# Shaping a nanobody against a Tenacibaculum DUF4377 protein

The surface covered by this nanobody combines an asparagine-rich loop, neighboring strands bearing hydrophobic and charged side chains, and the C-terminal tail. It belongs to a DUF4377 domain-containing protein from Tenacibaculum. All structures and binding outcomes here are computer predictions, not measurements.

Target sequence: MGTMIYTKISSLFTRTISKKPKKEKLITIASKRIVNNINSLKKGILIKEKSFNDWTLYNRDIKGFIYEDGYEYELIVSENDIEKTFSLVRVLTKTKKLSENLPC

Starting nanobody: QVQLQESGGGLVQAGGSLRLSCAASGSIGGIVNMGWYRQAPGKEREQVAGISSSGTPFYADSVKGRFTISRDNDTVYLQMNSLKPEDTAVYYCAAFKRSRYHPPLLHLYWGQGTQVTVSS

Computed backbone of the complex, before any changes:
């Protein structure tokens, strides 16, 4: 992370350049997907950001992530500022299980 | 919160017809599509038909030519003709609503289901 350094006068005009990470989020990926063929023939993945939330359908691929049916995942993802799509940063867990309270 | 109310299921002989209805109420703004899914005992729930907010329909191959989905305001219909015993299932209305805070996410809402039984 870069800090902009400046002279004695710059102590009055210090501008610290801090590099914040992109919008990184922890999301949970359900062990099953759901079909929604209106705009696509692909199965959509189900995600939630907090354990108490309902599952929601993510209408895109997660860039860099390869989904396997039968596993529940916890992922760290980054969010594109314009498209609001997710890219994989890191897989935290991959557990073979049937997710609870699936919508179908 | 979206509430979905199905009606129109029942018992019918093979070759017959039924018309299912699904009325959406509550916070229905932002629904991007609605449709019908079905689930037979011991099987996974499968999409039967869907319709976008612009009226564009989609049909599973197994029902093309026999089923017609249509929309009138906040009510979606499924006209089921030439019914077969294989169409026997619980039929669920579904609605997919855009998340206000994260547009690629869709919130899912389901009706309670209506039984369709097609006897041979």
């Amino acid at each position: 992370m870069g800090t902009m350094i400046y002279t004695k006068i710059s102590s009055l005009f210090t501008r610290t350049i801090s590099k914040k990470p992109k919008k990184e989020k922890l999301i949970t990926i359900a062990s099953k997907r759901i079909v929604n063929n209106i705009n696509s023939l692909k199965k959509g993945i189900l995600i939630k950001e907090k354990s108490f939330n309902d599952w929601t359908l993510y209408n895109r691929d997660i860039k860099g992530f390869i989904y396997e049916d039968g596993y529940e995942y916890e992922l760290i993802v980054s969010e594109n500022d314009i498209e609001k799509t997710f890219s994989l940063v890191r897989v935290l867990t991959k557990t073979k299980k049937l997710s609870e309270n699936l919508p179908c | 919160q979206v509430q979905l109310q199905e009606s129109g299921g029942g018992l019918v002989q093979a070759g017959g017809s039924l018309r299912l209805s699904c009325a959406a109420s509550g916070s229905i703004g932002g629904i991007v599509n609605m449709g019908w899914y079905r689930q037979a005992p011991g099987k996974e729930r499968e999409q039967v038909a869907g319709i976008s907010s612009s009226g564009t329909p989609f049909y599973a191959d197994s029902v093309k030519g026999r089923f017609t989905i249509s929309r009138d305001n906040d009510t979606v219909y499924l006209q089921m003709n030439s019914l077969k015993p294989e169409d026997t299932a619980v039929y669920y209305c579904a609605a997919f609503k855009r998340s206000r805070y994260h547009p690629p996410l869709l919130h899912l809402y389901w009706g309670q289901g209506t039984q369709v039984t097609v006897s041979s």

Numbering is sequential along each chain, without an antibody scheme. Target residues are always marked as such; all others are the binder's. Each mutant is built on and compared with the parent, the best design so far.

## The asparagine-rich loop and the exposed strand

The first mutant combines F58L, F96D and L106N, and the prediction is a large loss in affinity. In the parent, F58 in CDR2 rests on target N37 and I38, while F96 and L106 in CDR3 flank target L57. No reliable pose emerges, but stripping nonpolar cover from that leucine may be costly.

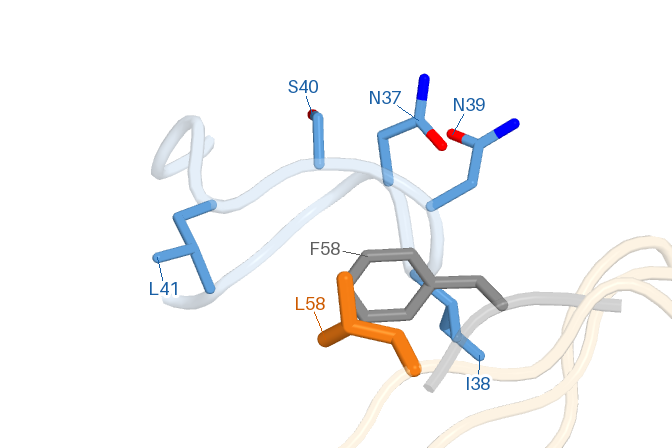
F58L beside target N37 and I38, with the old side chain gray, the new one orange and target residues blue. These views use one predicted model apiece and draw its polar contacts as dashes; the description keeps to bonds found in a majority of the models.

The S52P, F96Y, L106R variant is predicted to bind far less avidly than the parent. S52 only grazes target I38, whereas the other two positions contact target L57. Proline restricts the backbone and arginine brings charge, but without a dependable model neither can be blamed.

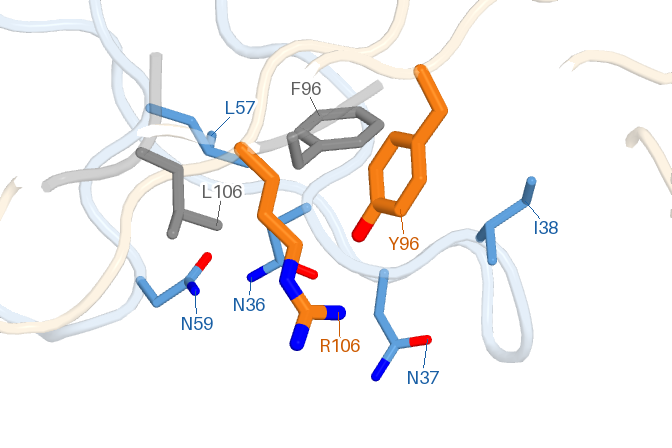
L106R and F96Y near target N36, L57 and N59.

With F96Y, P104Y and L106W, the complex is predicted to hold about as before. Y96 hydrogen-bonds to the backbone of target V35, while framework Y37 loses its bond there. Y104 adds contact with target R60 and W106 with target I38, both keeping their backbone hydrogen bonds. These extra contacts bring no net benefit.

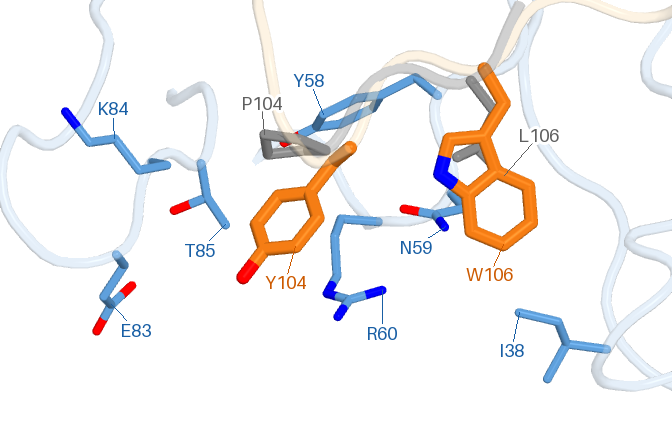
P104Y and L106W among target I38, Y58, N59 and R60.

Carrying F58N, F96S and H102Y, the binder forms a weaker predicted interaction. Y102 adds a bond to the backbone of target T85, but N58 leaves target N37 and S96 gives up target N36 and L57. Losing two aromatic rings plausibly outweighs the gain.

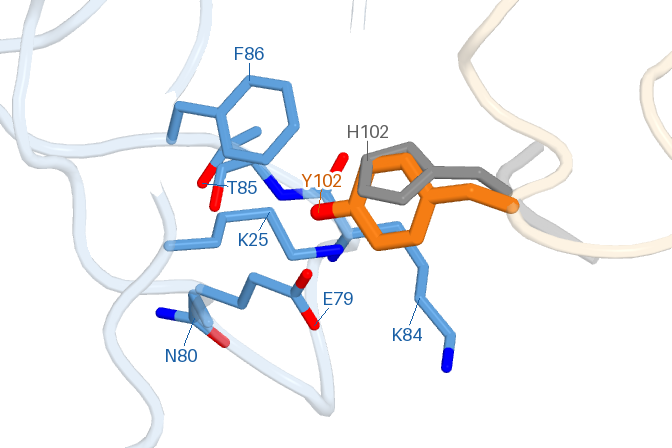
H102Y beside target E79, K84, T85 and F86.

For F58Y, P104T and L108V, the computed result is an improvement. Y58 keeps a ring against target N37 and now hydrogen-bonds to it. T104 trades proline's backbone bond with target N59 for a bond to the backbone of target K84, and V108 still touches target I34. The share of each is unknown; all three pass into the new parent.

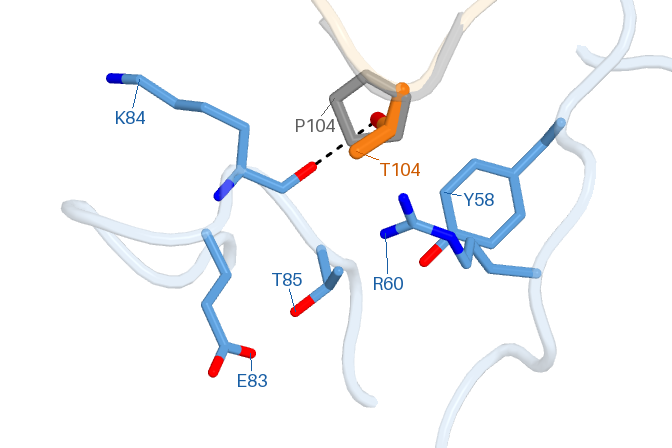
P104T near target Y58, R60 and K84.

## CDR3 and the charged patch

Y58N, H102Q and L106T are predicted to lower affinity. Q102 bonds to target E79, which histidine only brushes in this parent. However, N58 and T106 keep hydrogen bonds while losing their packing on target N37 and L57, respectively, suggesting that polar contacts do not replace that surface.

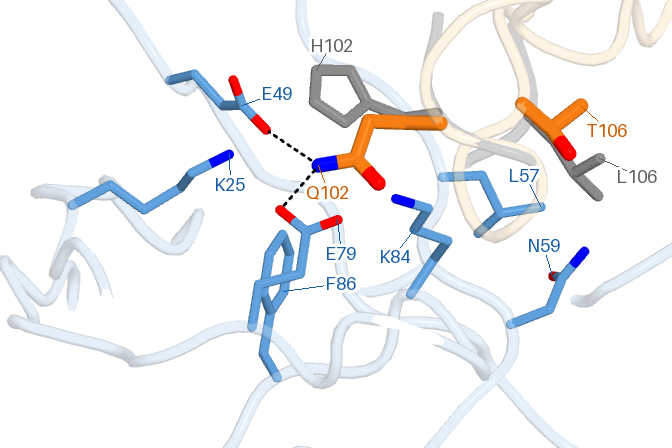
H102Q and L106T with target E79, L57 and N59.

The G50L, Y101M, T104D mutant is expected to bind much less tightly. D104 forms a salt bridge with target R60, but M101 loses tyrosine's contact with target F52. L50 presses on target N37 and I38, where glycine left room, and Q47 and Y58 both lose hydrogen bonds to target N37. Crowding is a plausible cause.

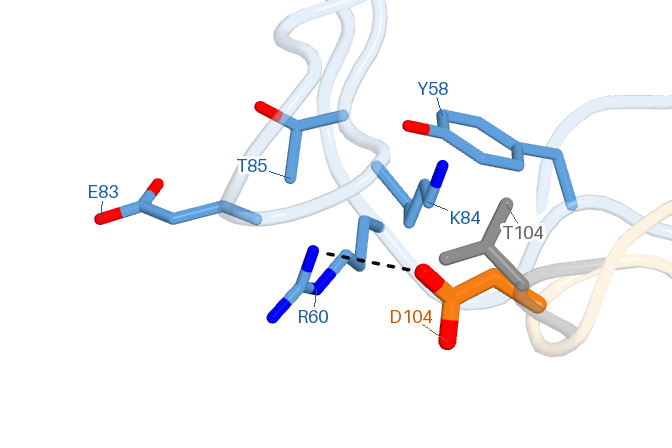
T104D beside target Y58, R60 and K84.

F96S, Y101L and H102Y together weaken the modelled complex sharply. The parent's F96 touches target I34, N36 and L57, Y101 meets target F52, and H102 contributes little contact. No trustworthy pose results, though F96S and H102Y also appeared together in an earlier weakened mutant.

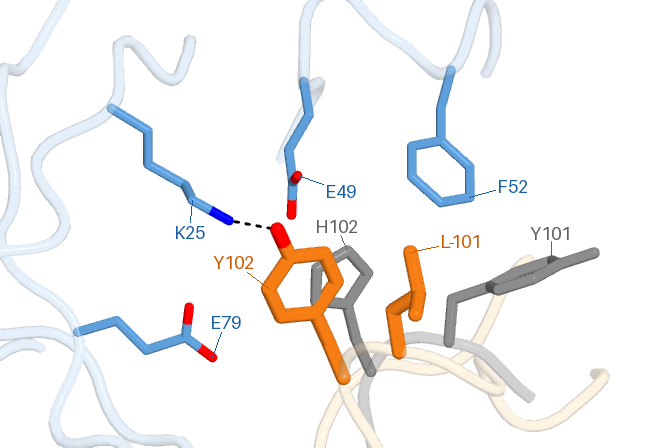
H102Y and Y101L near target K25, E49, F52 and E79.

With N33D, T104N and V108I, the predicted interaction is stronger than the parent's. D33 in CDR1 stays on target I38 and gains a hydrogen bond to target N36. N104 bonds to the backbone of target N59 and E83 as well as K84, as suits an amide near exposed peptide groups. The longer I108 spans target I34 and L57. The three are carried forward together as the new parent.

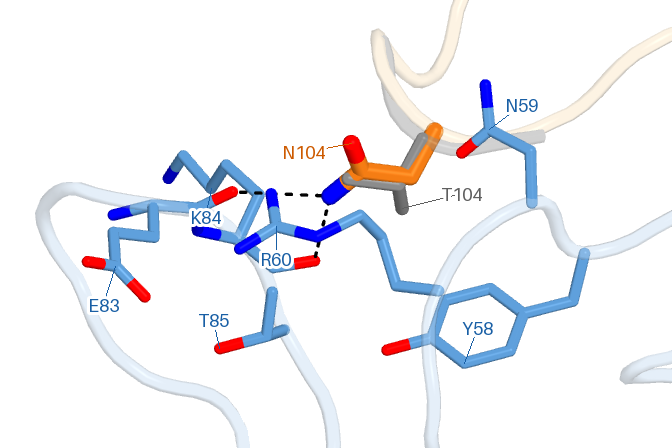
T104N among target N59, R60, E83 and K84.

Y101S, H102N and H107R amount to a neutral change in predicted binding. Position 101 has no lasting contact before or after. N102 exchanges a bond to target E79 for one to the backbone of target K84, and R107 moves from target T56 to F52. These positions appear fairly tolerant.

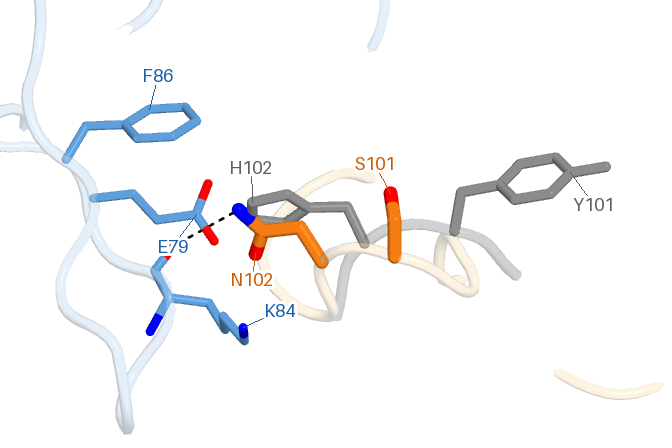
H102N and Y101S near target E79, K84 and F86.

## The hydrophobic contacts and their rim

G50I, F96Y and L105F are computed to cost a great deal of affinity. F105 extends leucine's contacts with target I47 and Y58 to target T56 and F86. I50 only skims the asparagine-rich loop, yet D33 loses both its contacts, and Y96 again displaces Y37 as the partner of target V35. Added bulk may be disturbing the loop's fit.

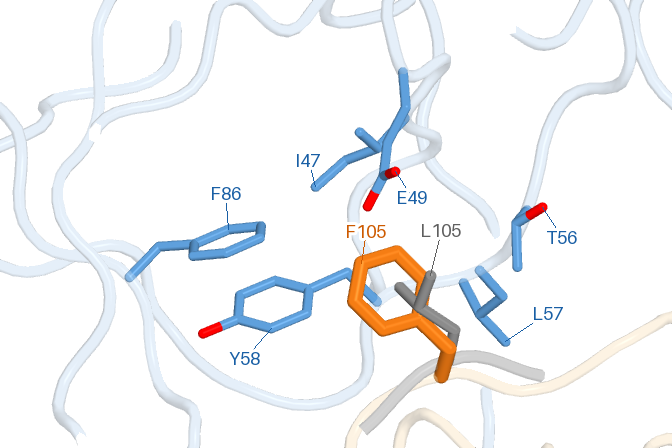
L105F among target I47, T56, Y58 and F86.

The Y58A, L106V, I108F variant is predicted to bind less avidly. V106 preserves leucine's contacts, but A58 loses both packing and hydrogen bonding with target N37. F108 leaves target L57 for target L46 and P103. Either change could account for the decline.

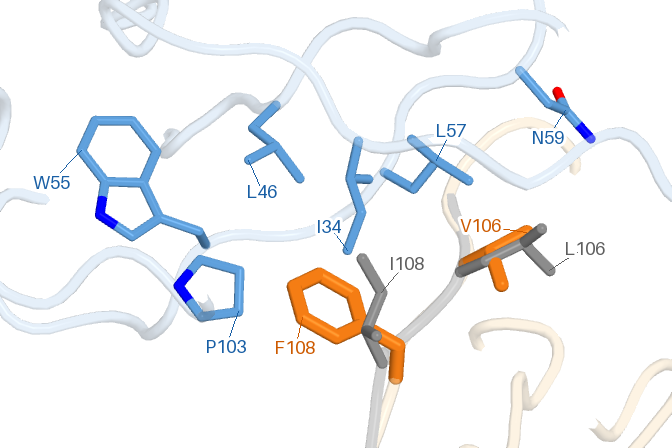
I108F and L106V with target I34, L46, L57 and P103.

With F96Y, P103D and L105F, the predicted complex weakens greatly. The pose shifts: Y96 loses target N36, and D103 leaves target K84 for a backbone bond to target N59. F105 again broadens its contacts in a much poorer mutant, although it is never tested alone.

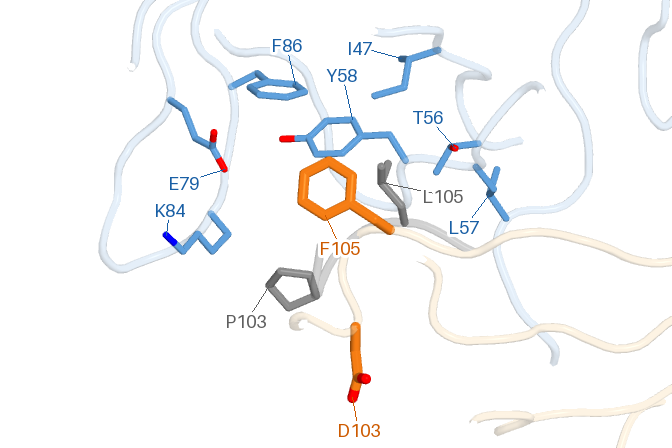
L105F and P103D near target I47, Y58, K84 and F86.

Carrying P103S, N104R and L106A, the binder is predicted to match the parent. S103 largely withdraws from target K84. R104 keeps bonds to the backbone of target N59 and E83 despite lying near the like-charged target R60. A106 loses its packing but retains the backbone bond to target L57, so a large side chain appears dispensable here.

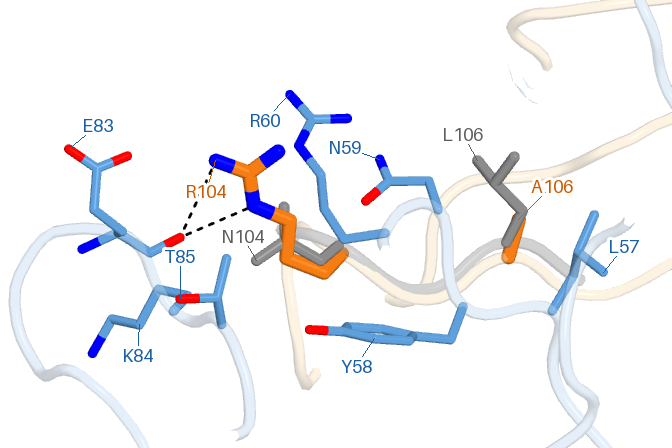
N104R and L106A beside target L57, N59, R60 and E83.

For D33Q, T56L and P103Q, the computed effect is neutral. Q33 reproduces aspartate's contacts with target N36 and I38, suggesting that charge is unnecessary. L56 scarcely reaches target I38, and Q103 stays on target K84 while adding a bond to the backbone of target E83.

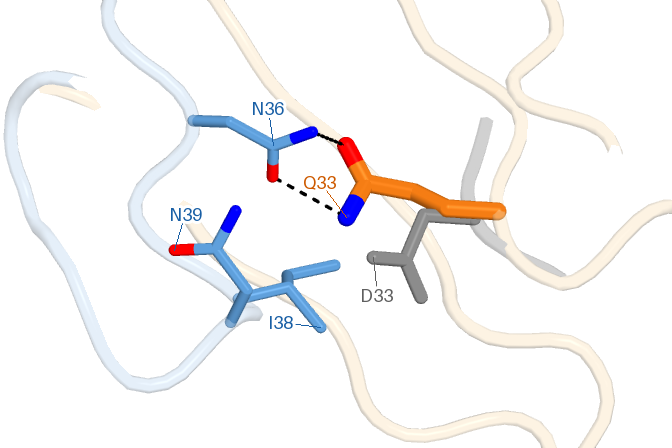
D33Q near target N36, I38 and N39.

H102N, L105Y and I108A are expected to reduce affinity. N102 again gives up target E79, and Y105 gains wider contact and a hydrogen bond to target E49. A108, however, no longer reaches target I34 or L57. That lost packing, or the ring at 105, may explain the result.

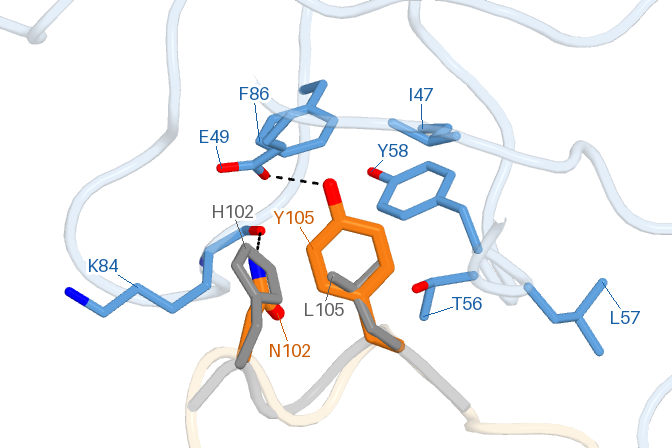
L105Y and H102N among target I47, E49, Y58 and K84.

## What this surface asks of a binder

The best design carries N33D, F58Y, P104N and L108I relative to the start. It is predicted to bind more strongly, with a confidently modelled interface.

Its sequence: QVQLQESGGGLVQAGGSLRLSCAASGSIGGIVDMGWYRQAPGKEREQVAGISSSGTPYYADSVKGRFTISRDNDTVYLQMNSLKPEDTAVYYCAAFKRSRYHPNLLHIYWGQGTQVTVSS

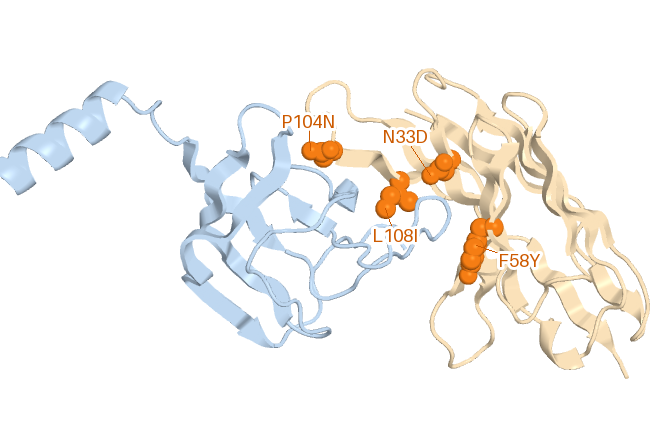
The whole final complex, with the target pale blue, the binder pale orange and side chains that differ from the start as orange spheres.

The predictions favor polar partners for target N36 and N37: aspartate or glutamine at 33, Q47, and tyrosine at 58, which both packs and bonds. Framework Y37 holds the backbone of target V35, E44 pairs with target K32, and R45 and W110 cover the target's tail.

In CDR3, they favor backbone pairing from 104 and 106 to target N59 and L57, with asparagine at 104 also reaching target E83 and K84. Target I34, I47, L57 and Y58 suit phenylalanine at 96, leucine at 105 and a branched aliphatic residue at 108. Positions 101 and 107 appear more permissive.

Because mutations came in groups, the cautions are inferences. The predictions disfavor bulk at 50, rings at 105, loss of the ring at 58 or 96, and alanine or phenylalanine at 108. An added contact, even a salt bridge, is no guarantee of better predicted binding when the fit around the asparagine-rich loop suffers.